# Tuning a minibinder against a glucitol operon activator

The target is a glucitol operon activator protein from Bacillaceae, or possibly one domain of it. The binding site is an exposed β-strand edge and the largely hydrophobic surface beside it. Our 76-residue minibinder pairs a strand with that edge and rests a helix on the surface.

Target sequence: MWSTFFIVFASIWGLQFLLTHLQVKHYQSKIKEVSHRNSGYLGTGYYKKKLGNGAVMLIVCNEDSEIVEAKVMKGLTVFSRFKNSKRLLGMTLEDSKSSEFLSKKETNALTNAISMIENEMKKKREENEAWIS

Starting binder: SHEFLKLFILFKVLILNPYLKKSPKLLKKMFKLVDEVMDNGEGGGFGIDLSDYDSPEERDNEIFASIQVIVQALQL

In silico complex, binder last:
């Protein structure tokens, strides 16, 4: 009786780890698509709602603040996968904030990603100014 | 229990990303990121300057680890 309980418990945890491993393999592959760039900025933003509802945005922009890569994960479960968001490509960071084709959770995640990119841009500008001064 | 969940997330990330064990600096960054994600219940993120790295390997490993932390923490 007790051994059956432990076997069932171990099987559930083993399945969770396997599903996590497969998900990690998936987004490692997707991230590799964006990671070979030597310039620009990468930002990741997330928005979490209840019960695994939410979104994660992965945005890469160039030095001119134009989006060159955009990936979205809808949902926050072990089955969620990154998909390309081609409609964002070529937009500026500012223009993408007012997109009407994104859901509210995707817009919130995007806004967070852009804020992180803007913070990095600000840090670089301040470092350059301090060096000149 | 909150601290236990943070350590559980880091344990999962360490198992799935062995490069993290080789870089104490990156591990410390990931611990801070876990703390931020778990304390910020509605939203947040991270950002990097892609030109700010000495090697592509260090850049790629930070990107992979940061996204792993975010995704794993959000699933809990």
């Amino acid at each position: 009786m007790w051994s059956t309980f432990f076997i069932v418990f171990a099987s559930i945890w083993g399945l969770q780890f396997l599903l996590t491993h497969l998900q990690v393999k998936h987004y490692q592959s997707k991230i590799k698509e964006v990671s070979h760039r030597n310039s620009g900025y990468l930002g990741t933003g997330y928005y979490k709602k209840k019960l695994g509802n939410g979104a994660v945005m992965l945005i890469v922009c160039n030095e001119d603040s134009e989006i060159v890569e955009a990936k979205v994960m809808k949902g926050l479960t072990v089955f969620s996968r990154f998909k390309n968001s081609k409609r964002l490509l070529g937009m500026t960071l500012e223009d993408s904030k007012s997109s009407e084709f994104l859901s509210k959770k995707e817009t919130n995640a995007l806004t967070n990603a852009i804020s992180m990119i803007e913070n990095e841009m600000k840090k670089k500008r301040e470092e350059n100014e301090a060096w000149i001064s | 229990s909150h601290e236990f969940l943070k350590l559980f997330i880091l344990f999962k990330v360490l198992i799935l990303n062995p490069y993290l064990k080789k870089s104490p600096k990156l591990l410390k960054k990931m611990f801070k990121l876990v703390d931020e994600v778990m304390d910020n219940g509605e939203g947040g993120g991270f950002g990097i300057d892609l030109s700010d790295y000495d090697s592509p390997e260090e850049r790629d490993n930070e990107i992979f680890a940061s996204i792993q932390v975010i995704v794993q923490a959000l699933q809990l």

All structures and binding effects here are computed, not measured. Each step mutates the current lead, the best binder so far, and its mutations carry forward only if predicted binding improves.

## Step 1: V37I, I48S, F64H

The binder's helical Val37 and Phe64 touch target Tyr46 and Ile31 respectively, while its strand residue Ile48 meets target Leu42. Against the current lead, the triple mutant is predicted to be equivalent.

Ile37 keeps its contact, Ser48 retains only the backbone hydrogen bond, and His64 adds a bond to the backbone of target Gln28. Gains and losses may cancel.

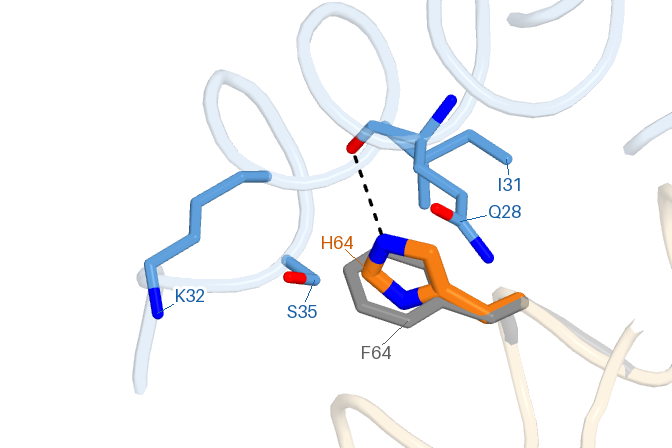
F64H near target Gln28, Ile31 and Ser35, with the old side chain gray, the new one orange and target residues blue. Throughout, dashed lines are the polar contacts of just the one model drawn; the description keeps to bonds found in a majority of the models.

## Step 2: V37I, R59K

V37I, beside target Tyr46, now accompanies a mutation in the binder's fourth helix, where Arg59 hydrogen-bonds to target Asn38 and the backbones of Ser35 and Arg37. With both in place, the modelled binder appears to match the current lead.

Lys59 reaches the same partners, suggesting that another long, positive side chain can stand in.

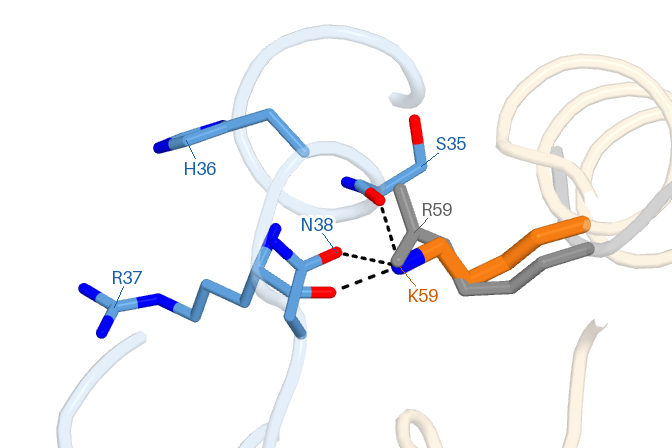
R59K beside target Ser35, His36, Arg37 and Asn38.

## Step 3: L16S, G45W, L74W

Binder Leu16, in the first helix, touches target Val24. Gly45 skims the target's strand, and Leu74, in the fourth helix, rests against target Tyr46, Lys48 and Leu76. Following these mutations, the complex shows impaired predicted binding.

Ser16 has no lasting contact, Trp74 reaches more of the target, and backbone bonds to target Tyr46 and Lys48 slip to neighboring binder residues. The bulky tryptophans may distort the pairing, though no single mutation can be blamed.

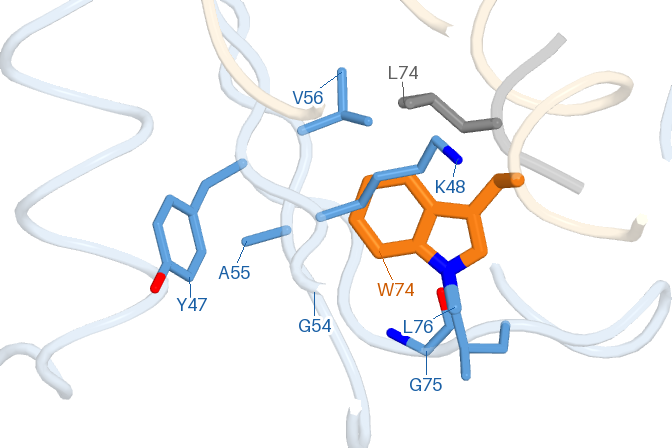
L74W among target Tyr47, Lys48, Val56 and Leu76.

## Step 4: F46M, I70A

Phe46, on the binder's strand, lies against target Leu42 and Thr44, while Ile70, in its fourth helix, meets target Tyr46. Compared with the current lead, predicted binding is weaker.

Met46 keeps the backbone pairing without the packing, and Ala70 hardly reaches its partner. Shrinking position 70 plausibly leaves a hydrophobic gap, although losing the ring could also matter.

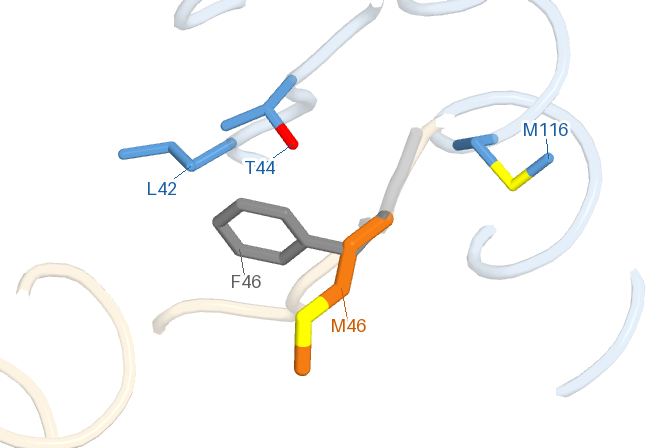
F46M near target Leu42, Thr44 and Met116.

## Step 5: I48H

Binder Ile48 holds target Leu42 through both backbone and side chain. With I48H in place, the binder is expected to match the current lead.

His48 preserves both interactions, though binder Phe46 loses its packing. The backbone bond, which needs no particular side chain, may be what counts here.

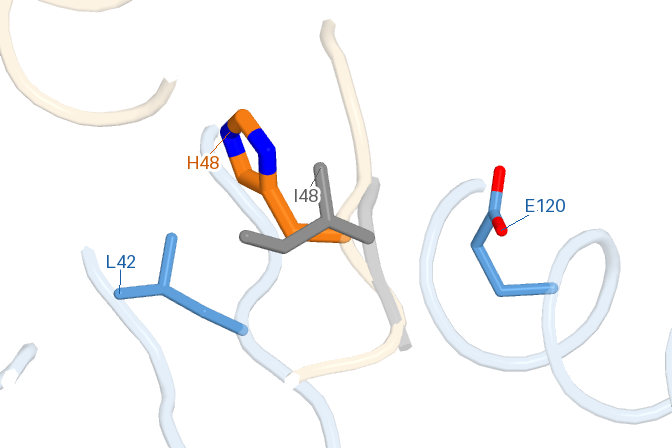
I48H with target Leu42 and Glu120.

## Step 6: K12I

Lys12, in the binder's first helix, only grazes target Thr20. Following K12I, computed binding is unchanged.

Ile12 finds no consistent partner, so this position probably contributes little.

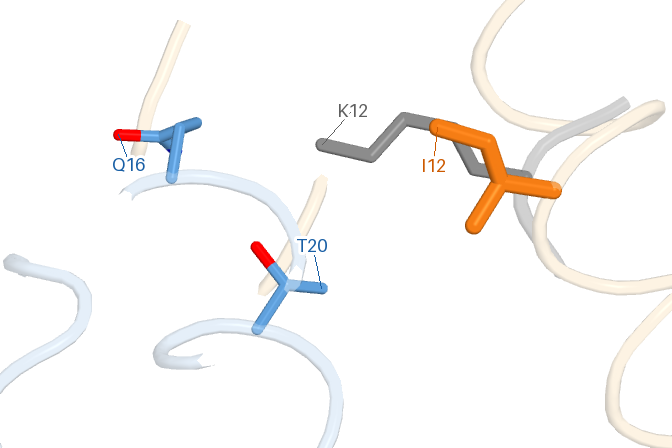
K12I near target Gln16 and Thr20.

## Step 7: E42R, I48V, I67F

The binder's loop residue Glu42 and strand residue Ile48 pair with the backbones of target Lys48 and Leu42. Its helical Ile67 sits against target Ile31, Leu58 and Phe82. The prediction for this trio versus the current lead: equivalent.

Both backbone bonds survive. Phe67 spreads to residues including target Tyr27 and Met73 but leaves Leu58, while binder Val71 loses Met73. The ring seems to redistribute packing without improving it.

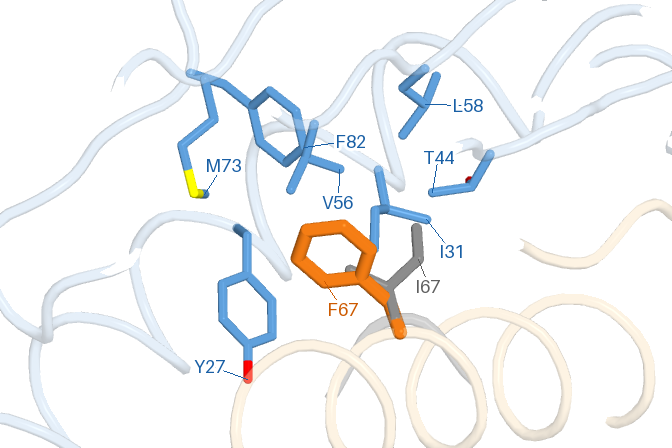
I67F among target Tyr27, Ile31, Leu58, Met73 and Phe82.

## Step 8: E36D

Glu36, in the binder's third helix, makes only glancing contact with target Tyr46. With E36D in place, predicted binding stays level with the current lead.

Asp36 is similarly peripheral and keeps the charge, which likely explains the tolerance.

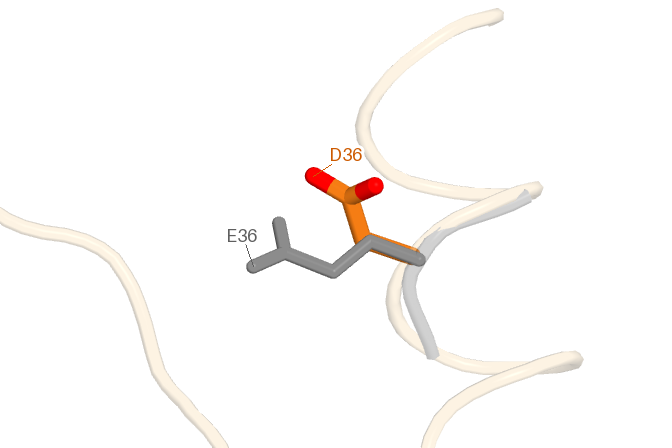
E36D, with no target residue close enough to draw.

## Step 9: D49F, L50S

At the end of the binder's strand, Asp49 touches target Tyr41 and forms a salt bridge with Lys124. Binder Leu50, in the next loop, nestles against target Ser39 through Leu42. Following these mutations, the modelled complex shows impaired binding.

Phe49 touches Lys124 but cannot pair with its charge. Ser50 still bonds to target Gly40 but packs only against Ser39. Lost hydrophobic packing is a likely cause, though the two effects are not separated.

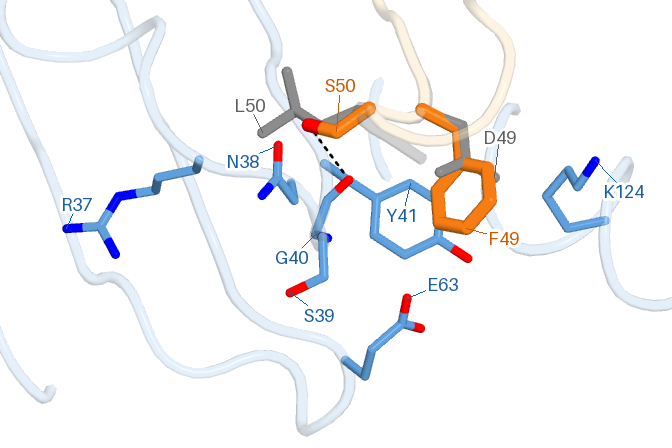
L50S and D49F near target Ser39, Gly40, Tyr41 and Lys124.

## Step 10: L50Y, R59H

Binder Leu50 covers target Ser39 through Leu42, and binder Arg59 bonds to the stretch just before them. Set against the current lead, this pair is predicted to bind about equally well.

Tyr50 keeps that coverage and adds target Val34 and Arg37, while His59 retains only the bond to Arg37. The larger residue at 50 may compensate, or the lost bonds may matter little.

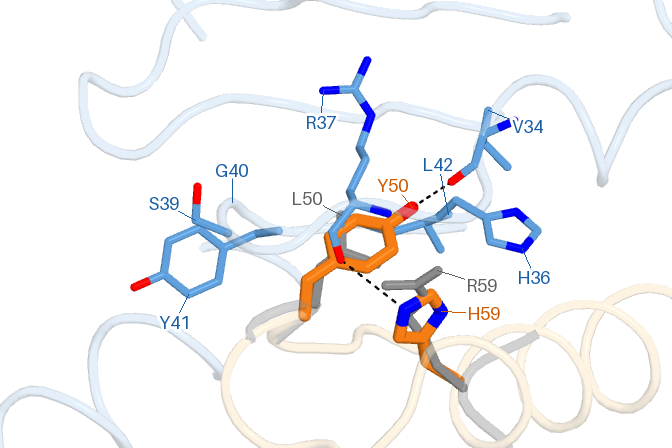
L50Y and R59H beside target Val34, Arg37, Ser39 and Leu42.

## Step 11: G41P, F46Y

Gly41, in the loop before the binder's strand, brushes target Lys48, and binder Phe46 leans on target Leu42 and Thr44. With both mutations in place, the binder is predicted to outbind the current lead, and replaces it.

Pro41 scarcely meets the target, and the new tyrosine keeps only the backbone pairing. Binder Asn40, however, gains a hydrogen bond to target Tyr46. Proline may stiffen the loop in a useful shape, but this step cannot assign credit.

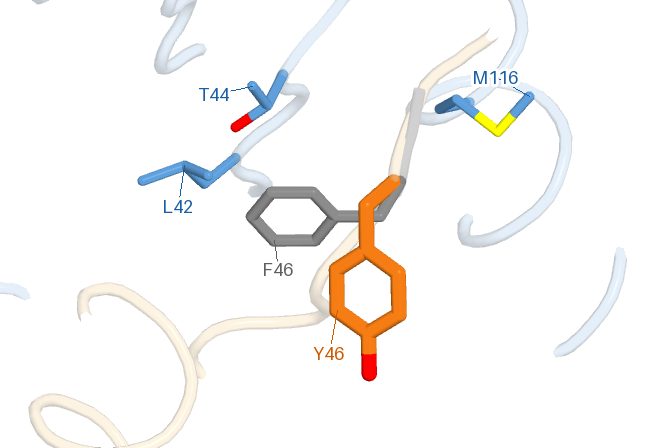
F46Y with target Leu42, Thr44 and Met116.

## Step 12: L16E, F31I, V37F

Binder Leu16 touches target Val24. In the binder's third helix, Phe31 has no regular target partner and Val37 meets target Tyr46. Following these mutations, the complex shows improved predicted binding, and all three carry forward.

Glu16 and Phe37 keep the same partners and Ile31 still has none, so the contacts do not explain the gain. One possibility is that Phe37 covers the target's tyrosine ring better than valine or isoleucine can.

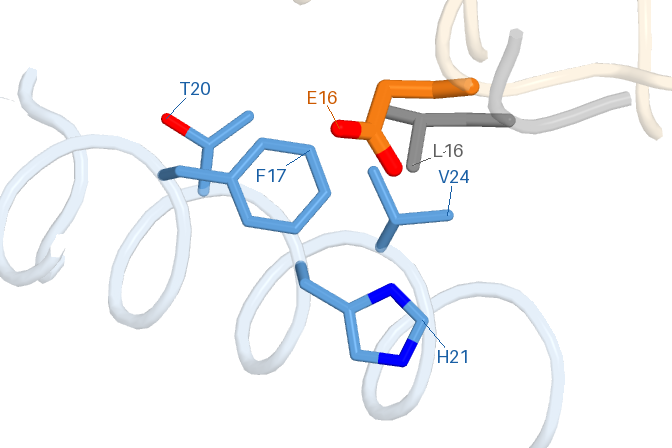
L16E near target Phe17, Thr20, His21 and Val24.

## Step 13: Y46F, G47V, L50F

Binder Tyr46 pairs with target Thr44, Gly47 lightly touches target Leu42, Met116 and Glu120, and Leu50 covers target Ser39 through Leu42. Relative to the current lead, computed binding is equivalent.

Phe46 regains its packing, Val47 presses on the target helix bearing Met116, and Phe50 extends to target Val60. Meanwhile, binder Asp49 and Asp52 end up near target Glu120, where repulsion may offset the added packing.

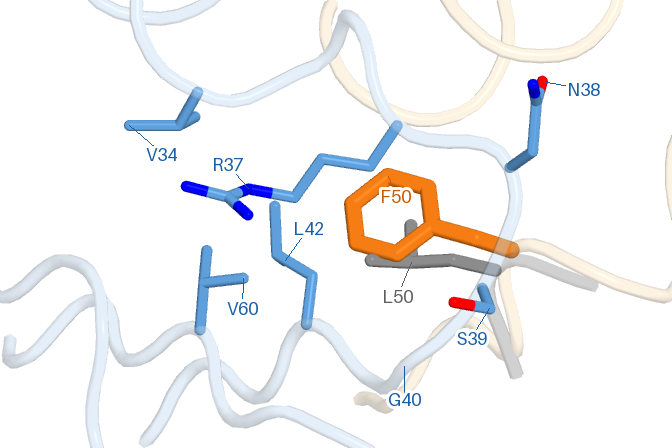
L50F among target Arg37, Ser39, Leu42 and Val60.

## Step 14: E42Y, D49I

Binder Glu42 pairs with the backbone of target Lys48, while Asp49 touches target Tyr41 and salt-bridges to Lys124. With both acids replaced, the binder is predicted to match the current lead.

Tyr42 keeps the pairing and adds target Lys49 and Lys50. Ile49 lies against target Tyr41, Glu120 and Lys124. The salt bridge seems replaceable, at least alongside this extra packing.

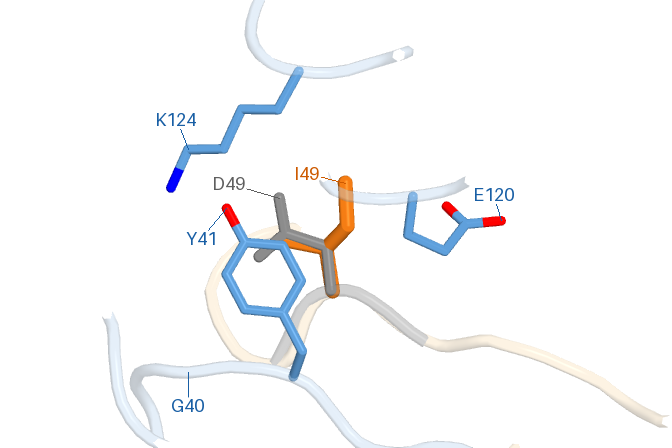
D49I beside target Gly40, Tyr41, Glu120 and Lys124.

## Step 15: E42N, Y46F, I63V

Binder Glu42 and Tyr46 pair with target Lys48 and Thr44, and Ile63, in the fourth helix, contacts target Ile31 and Leu42. Following these mutations, modelled binding is unchanged.

The pairing holds, Phe46 packs again, and Val63 trades its partners for target Ser35. A second neutral result with Y46F hints that proline mattered more in step 11, although other mutations accompany both reversals.

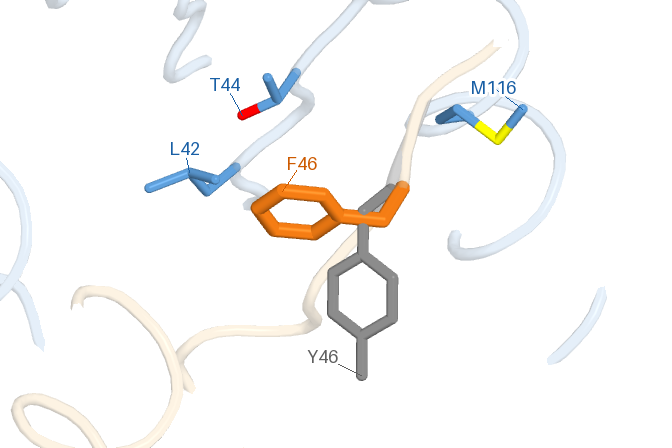
Y46F near target Leu42, Thr44 and Met116.

## Step 16: L76Q

Leu76, at the binder's C-terminus, only just reaches target Lys48. L76Q versus the current lead: stronger predicted binding, so the mutation stays.

Gln76 remains peripheral. Elsewhere, binder Glu16 and Ile67 pick up target His21 and Tyr27 respectively. A polar residue may suit the chain end better, but its own contacts offer no explanation.

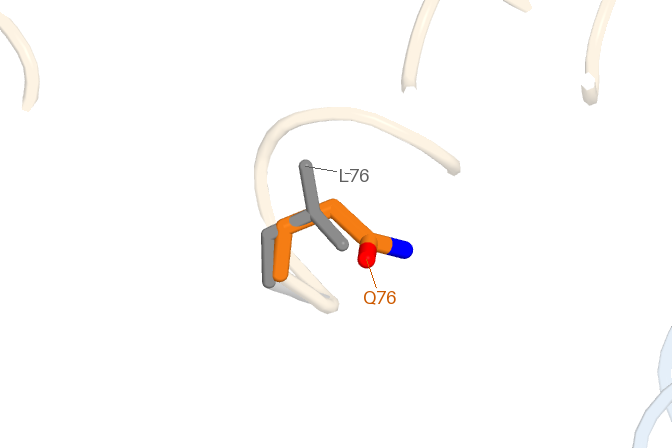
L76Q, with no target residue near enough to show.

## What the predictions favor

The best design comes from step 16 and carries L16E, F31I, V37F, G41P, F46Y and L76Q. It is predicted to bind far better than the starting binder.

Final binder: SHEFLKLFILFKVLIENPYLKKSPKLLKKMIKLVDEFMDNPEGGGYGIDLSDYDSPEERDNEIFASIQVIVQALQQ

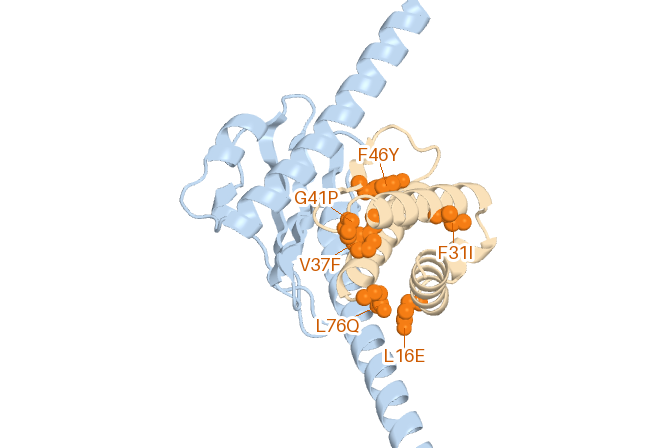
The final complex, with the target pale blue, the binder pale orange and side chains that differ from the start as orange spheres.

The predictions favor backbone pairing from binder positions 42, 44, 46, 48 and 50 to the target's edge, running from Lys48 to Gly40. Side chains at 42 and 48 can vary widely. The better designs have an aromatic residue at 46, leucine or an aromatic at 50, and proline at 41.

Alongside, hydrophobic binder residues at 63, 64, 67, 70, 71 and 74 cover the surface around target Tyr27, Ile31, Tyr46 and Met73. Binder Phe37 also meets that Tyr46, while the first helix covers target Phe17, His21 and Val24. The binder's Glu16, Asp49, Arg59 and Gln75 supply polar contacts, and glutamine is favored over leucine at its tail.

The combinations to avoid shrink binder position 50 or 70, or crowd tryptophans into 45 and 74, though each warning comes from mutations made together. Extra contacts alone often bring no predicted gain: this target appears to want an undisturbed strand pairing with well-fitted hydrophobic side chains beside it.